The target is phosphoglycerate dehydrogenase from Bifidobacterium moukalabense, possibly a single domain of it: MNNVLSIAWKLEWLQVHGYVREINGEQTLSTKALSLISKVPVVRLRLAVAKGMLEEGNTFHIPEDMLRDMRRGIKELQAKYNTTSMIEILYAEATK

The starting binder is a nanobody, numbered sequentially along its chain: EVQLVESGGGLVQAGGSLRLSCVASGITISNDWMAWYRQPPGNERDWVATIFFAVRIYADSVKGRFTVSRDNAKNTLYLQMNSLEPEDTATYYCWDFNTDIWGQGTLVTVSS

Predicted structure:
């Protein structure tokens, strides 16, 4: 019997706990989830929402420096957990 | 082998629209960080748009005119380009963050 949590199980956990939602056949991230996987502080993301930079469906219109910070954060977490799976990384960060 | 193949480029009048496609093979792109870049003639490659999960991020120069999307069943990334301007003339490339693989590009020419 396999007692290792599957990616499908972890995705369901993330959905039940409000990190991920399915909207129009696509999986969206809460602002907290986006912060966790990118290492961008949630306050910066919430400020972007307040400035109208984040719209319905997690649409952002941001300067390149914030994009660069998000990419760097994702790379750091991929190295930390030795995986490229965004679901694995998000689950690990959300449950630590 | 991982491969990204762009299509849908062509000649279009200013104010027109095009939809670019990027078909992925050898990987499943369903939640991955993927991006569109463009290289205008004689210039460096510029970032255009990014998608991961349903998060969509755009360069200021294309705000409100371009839309990035993904069809997971077809393993295909799209770029819908509306209200095209001559300054949008470029070769457009798709890119996958995890593999660092680029497509071969598709040329878009916008005439005035």
């Amino acid at each position: 019997m396999n007692n290792v949590l599957s990616i499908a199980w972890k995705l369901e956990w993330l959905q039940v706990h409000g990190y991920v939602r399915e909207i129009n056949g696509e999986q969206t991230l809460s602002t907290k989830a986006l912060s966790l996987i990118s290492k961008v502080p949630v306050v910066r993301l919430r400020l972007a929402v307040a400035k109208g930079m984040l719209e319905e469906g997690n649409t952002f219109h941001i300067p390149e420096d914030m994009l660069r910070d998000m990419r760097r954060g994702i790379k750091e977490l991929q190295a930390k957990y030795n995986t490229t799976s965004m679901i694995e990384i998000l689950y690990a960060e959300a449950t630590k | 082998e991982v491969q990204l193949v762009e299509s849908g480029g062509g000649l279009v009048q200013a104010g027109g629209s095009l939809r670019l496609s990027c078909v992925a093979s050898g990987i499943t792109i369903s939640n991955d960080w993927m991006a569109w870049y463009r290289q205008p003639p004689g210039n460096e490659r510029d970032w255009v748009a990014t998608i991961f999960f349903a998060v969509r991020i755009y360069a200021d120069s294309v705000k409100g005119r371009f839309t990035v999307s993904r069809d997971n069943a077809k393993n295909t990334l799209y770029l819908q380009m509306n209200s095209l301007e001559p300054e949008d003339t470029a070769t457009y490339y798709c890119w996958d963050f995890n593999t660092d693989i680029w497509g071969q590009g598709t040329l878009v020419t916008v005439s005035s």

Every structure and every effect on binding here is a computer prediction, not a measurement.

## Position 97

We begin by changing the binder's phenylalanine 97 to methionine. This CDR3 residue rests against Ile74 and Lys75 on a target helix. The variant is predicted to bind more tightly, and we carry it forward. Met97 touches Arg71 and Lys75, perhaps because a flexible chain fits well along their hydrocarbon stems.

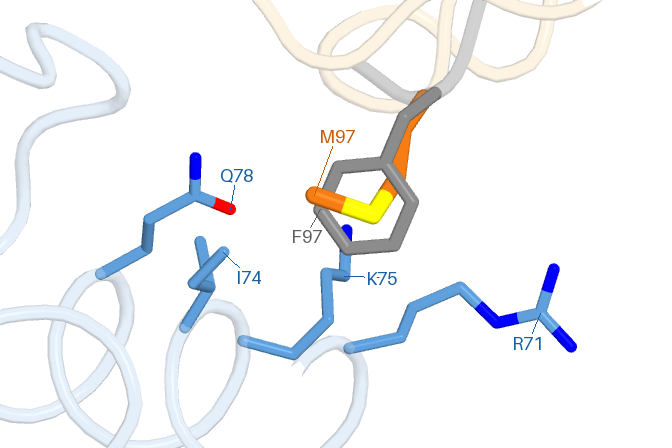
Phenylalanine 97 to methionine beside Arg71, Ile74, Lys75 and Gln78, with the old side chain gray, the new one orange and target residues blue. In every panel, a dashed line is a polar contact in that particular model; some don't hold up in repeat predictions, and the text doesn't count them.

## Position 33

Next is tryptophan 33 to serine, in CDR1, where the ring covers the target's Leu67, Met70, Arg71 and Ile74. Binding is predicted to weaken sharply. The nanobody repositions, and Ser33 meets Met86 instead. The broad ring probably anchors it to that helix.

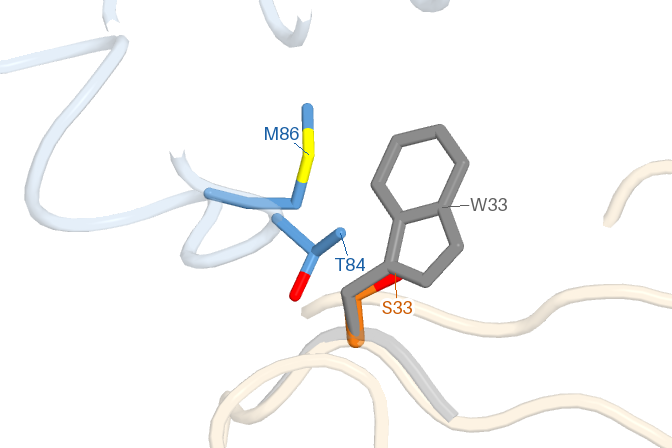
Tryptophan 33 to serine near target Thr84 and Met86, with the old binder overlaid on the new pose.

## Position 53

In CDR2 we change phenylalanine 53 to tyrosine. The phenylalanine nestles among the target's Gln27, Leu29, Ile37, Met86 and Ile87. This variant is predicted to bind far worse. Tyr53 keeps only Gln27 and Met86, suggesting that the greasy pocket has no place for a hydroxyl.

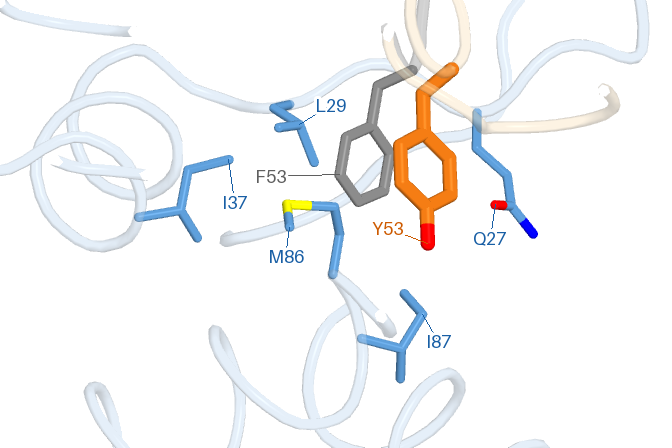
Phenylalanine 53 to tyrosine among target Gln27, Leu29, Ile37, Met86 and Ile87.

## Position 54

Now take alanine 54 to lysine. The alanine touches Glu26 and Thr28 on a target strand and forms a backbone hydrogen bond with Gln27. The prediction is much weaker binding. Lys54 keeps those neighbors but loses the bond, so its length may hinder the backbones' close approach.

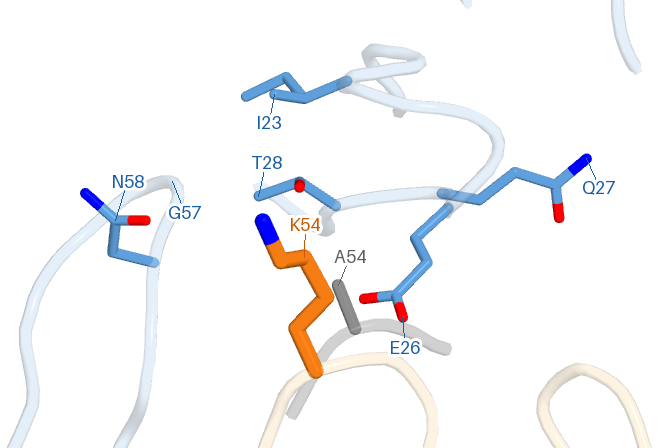
Alanine 54 to lysine near target Glu26, Gln27 and Thr28.

## Positions 30 and 57

Here we pair serine 30 to asparagine with isoleucine 57 to phenylalanine. Ser30 has no lasting target contact, while Ile57, in CDR2, touches the target's Thr59, Ile62 and Leu67. The pair is predicted to strengthen binding, and both join Met97 in the best design so far.

Asn30 also stays clear of the target. Phe57 gives up Thr59 but reaches Phe60 and Met70, and the binder's Phe52 and Val55 gain contact with target Leu29. Better filling of this hydrophobic surface is plausible, though neither substitution is tested alone.

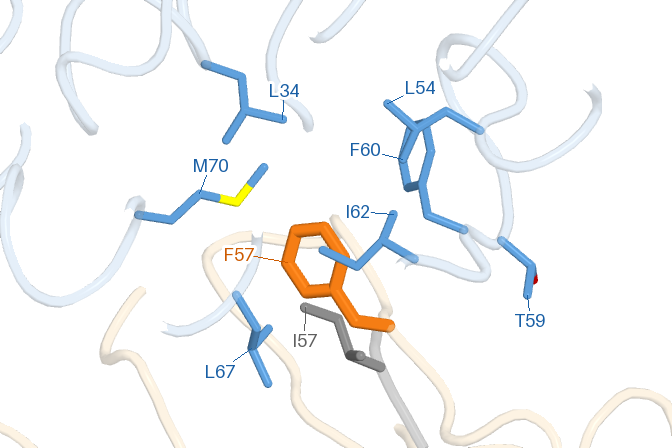
Isoleucine 57 to phenylalanine near target Thr59, Phe60, Ile62, Leu67 and Met70.

## Position 95

We turn to tryptophan 95 to tyrosine, at a CDR3 position lying against the target's Arg71. The variant is predicted to bind more weakly. Tyr95 only grazes the arginine, whose flat, charged end probably favors the wider ring.

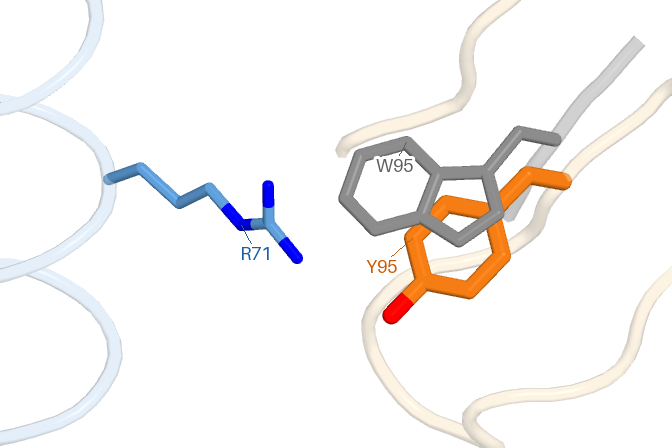
Tryptophan 95 to tyrosine beside target Arg71.

## Position 95 again

What about tryptophan 95 to asparagine, facing the same Arg71? Predicted binding is far worse. Asn95 hardly reaches it, and the binder's Met97 loses target Ile74 and Lys75, despite a new salt bridge from binder Asp100 to Lys75. Aromatic surface seems to matter here.

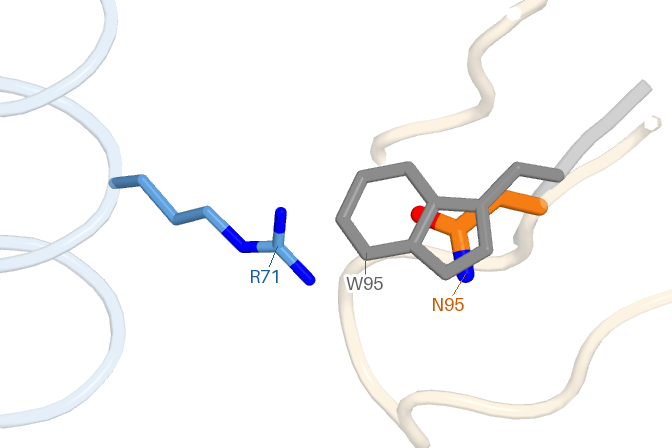
Tryptophan 95 to asparagine beside target Arg71.

## Positions 33 and 54

This variant combines tryptophan 33 to phenylalanine with alanine 54 to asparagine. Trp33 covers the target helix from Leu67 to Ile74, and Ala54 adjoins the strand at Gln27. Together they are predicted to weaken binding greatly. Phe33 misses target Met70, while Asn54 keeps the backbone bond and adds a hydrogen bond to Glu26. Either the smaller ring or extra bulk at 54 could be responsible.

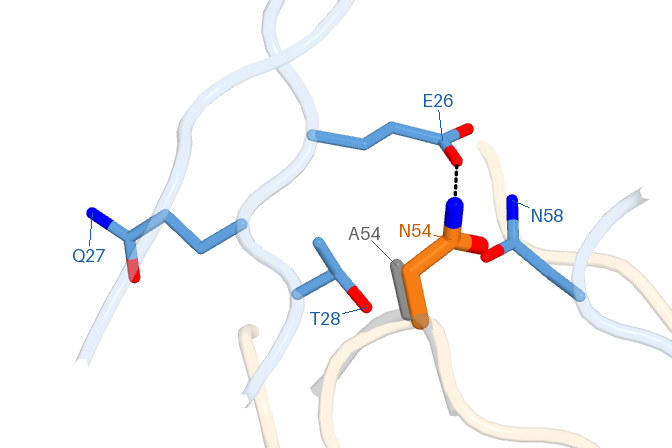
Alanine 54 to asparagine near target Glu26, Gln27, Thr28 and Asn58.

## Positions 52 and 53

Now we make phenylalanine 52 to alanine and phenylalanine 53 to lysine. Between them, these CDR2 rings touch the target's Gln27, Leu29, Leu34, Ile37, Ile74, Met86 and Ile87. The variant is predicted to bind much more weakly, and no reliable arrangement of the complex emerges. Stripping hydrophobic bulk while adding a charge probably spoils the fit.

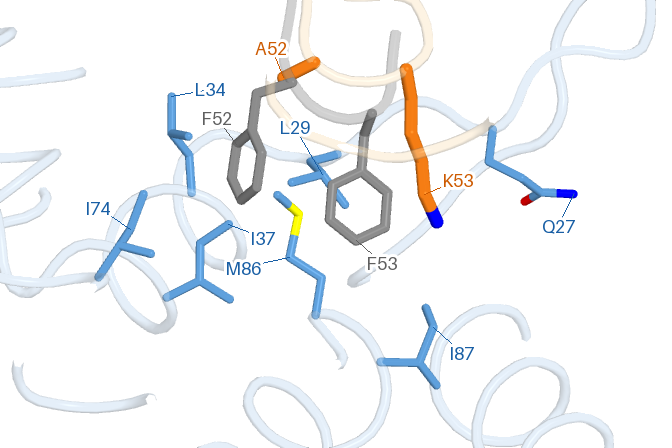
Phenylalanine 52 to alanine and phenylalanine 53 to lysine near target Leu29, Leu34, Ile37, Met86 and Ile87.

## Positions 33 and 56

Consider tryptophan 33 to glutamine with arginine 56 to lysine. Trp33 sits on the target helix; Arg56, in CDR2, forms a salt bridge with target Glu26 and a backbone bond with Phe60. Far worse binding is predicted. The nanobody settles differently, with Gln33 just brushing Gln78 and Lys56 scarcely reaching Glu26 and Thr59. Losing the tryptophan might suffice, so we cannot judge lysine separately.

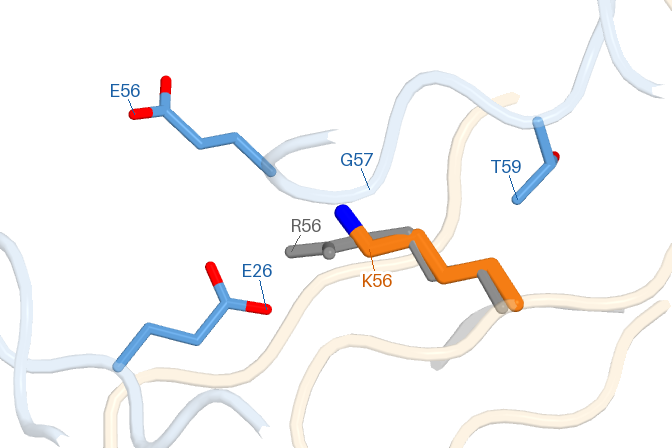
Arginine 56 to lysine near target Glu26 and Thr59, with the old binder overlaid on the new pose.

## Positions 52 and 58

Next come phenylalanine 52 to leucine and tyrosine 58 to valine, both in CDR2. Phe52 touches the target's Leu29, Leu34, Ile37, Ile74 and Met86, and Tyr58 leans on Thr59. This variant is predicted to bind better and becomes the best design so far.

Leu52 retains only Leu29 and Met86, but Val58 adds contact with His61 and a backbone bond to Phe60. The binder's Phe57 now reaches target Leu34, and its Tyr37 hydrogen-bonds to target Arg71. Smaller side chains may let the loop seat more closely, though the two share the credit.

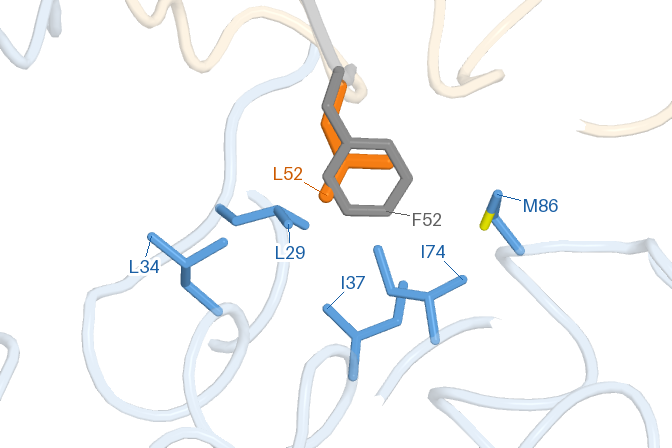
Phenylalanine 52 to leucine among target Leu29, Leu34, Ile37, Ile74 and Met86.

## Positions 33 and 52

We try tryptophan 33 to phenylalanine with leucine 52 to isoleucine. Trp33 spans target Leu67, Met70, Arg71 and Ile74, while Leu52 meets Leu29 and Met86. The combination is predicted to bind worse. Phe33 again misses Met70, and Ile52 trades its partners for Ile37. Ring size, altered branching or both may be at fault.

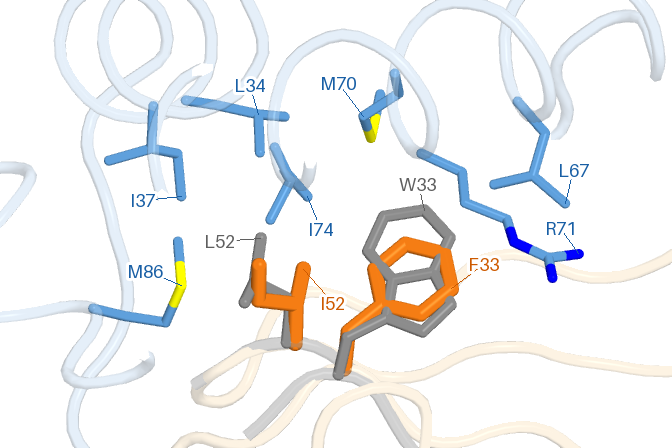
Tryptophan 33 to phenylalanine and leucine 52 to isoleucine near target Ile37, Leu67, Met70, Arg71, Ile74 and Met86.

## Position 98

In CDR3, we change asparagine 98 to serine. The asparagine hydrogen-bonds to the target's Gln78 and Thr84 backbone. Predicted binding is essentially unchanged, and we keep asparagine. Ser98 preserves the Gln78 bond and still touches Thr84, so the backbone bond appears dispensable.

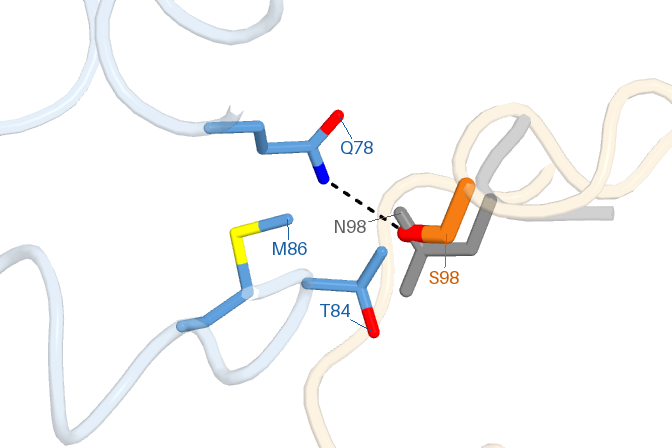
Asparagine 98 to serine near target Gln78, Thr84 and Met86.

## Position 56

Now for arginine 56 to tryptophan. Besides its salt bridge to target Glu26, the arginine touches Thr59 and makes backbone bonds with Asn58 and Phe60. The substitution is predicted to weaken binding. Trp56 finds no consistent partner, and the binder's Val58 loses its backbone bond too. Arginine probably helps hold this stretch against the target strand.

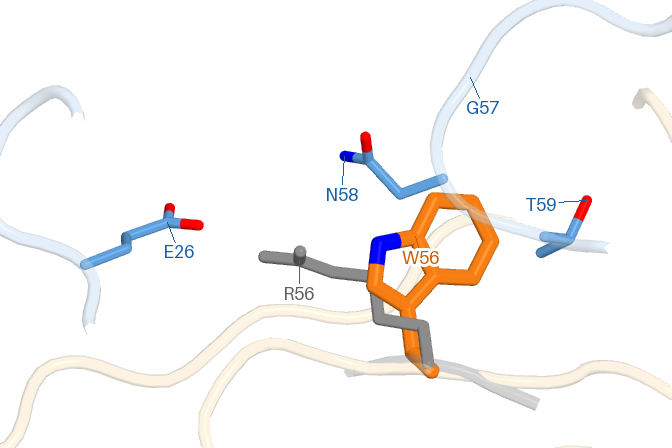
Arginine 56 to tryptophan near target Glu26, Gly57, Asn58 and Thr59.

## Positions 57 and 58

Here phenylalanine 57 to leucine accompanies valine 58 to tyrosine. Phe57 contacts the target's Leu34, Phe60, Ile62, Leu67 and Met70, while Val58 lies along Thr59 to His61. We get a variant predicted to bind more weakly. Tyr58 adds a backbone bond to Ile62, but Leu57 keeps only Phe60 and Ile62. The lost hydrophobic contact may outweigh that bond, though the effects are not separated.

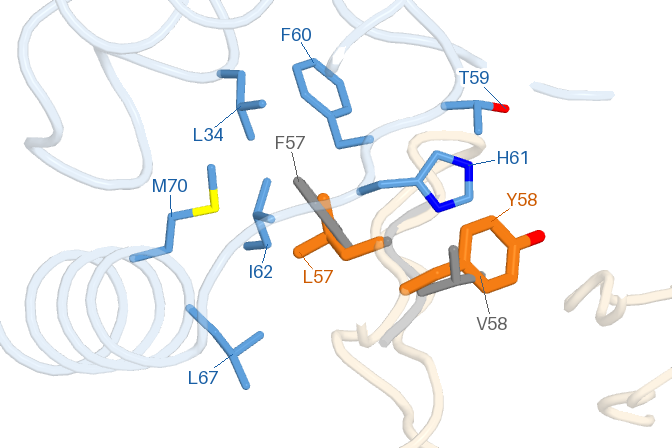
Phenylalanine 57 to leucine and valine 58 to tyrosine near target Leu34, Thr59, Phe60, His61, Ile62, Leu67 and Met70.

## Positions 32 and 50

We make aspartate 32 to glutamate in CDR1 and threonine 50 to serine in CDR2. The originals only skim target Met86 and Leu67, respectively. The variant is predicted to bind about as well, and is not carried forward. Both replacements remain marginal contacts, which likely explains the tolerance.

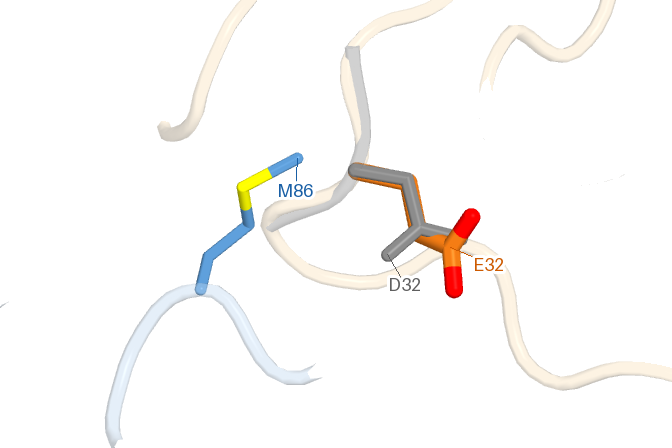
Aspartate 32 to glutamate beside target Met86.

## What the target wants

The best design overall carries Asn30, Leu52, Phe57, Val58 and Met97, and is predicted to bind far more tightly than the start: EVQLVESGGGLVQAGGSLRLSCVASGITINNDWMAWYRQPPGNERDWVATILFAVRFVADSVKGRFTVSRDNAKNTLYLQMNSLEPEDTATYYCWDMNTDIWGQGTLVTVSS

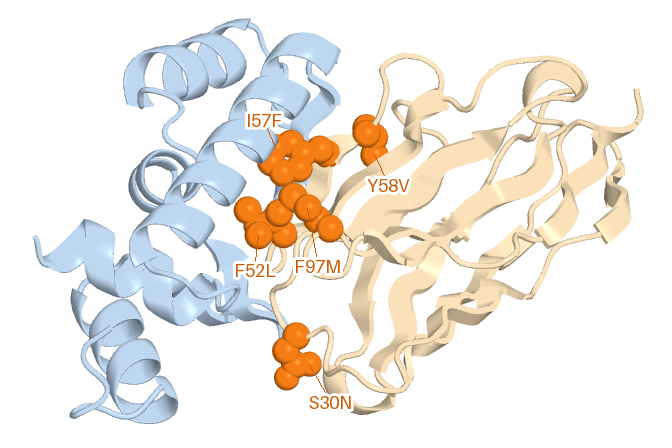
The final complex, with the target pale blue, the binder pale orange and side chains that differ from the start as orange spheres.

Against the target helix bearing Arg71, the predictions favor tryptophan at binder positions 33 and 95 and flexible methionine at 97. For the hydrophobic surface around target Leu29, Phe60 and Met86, they favor phenylalanine at 53 and 57, with leucine at 52 when paired with valine at 58. Along the target strands, they favor small Ala54, backbone hydrogen bonds, and Arg56 opposite target Glu26.

Binder positions 32, 50 and 98 appear to tolerate conservative changes. The predictions argue against shrinking either tryptophan, adding polarity at 53, enlarging 54 or replacing Arg56 with a bulky ring, even when a variant gains a hydrogen bond or salt bridge along the way.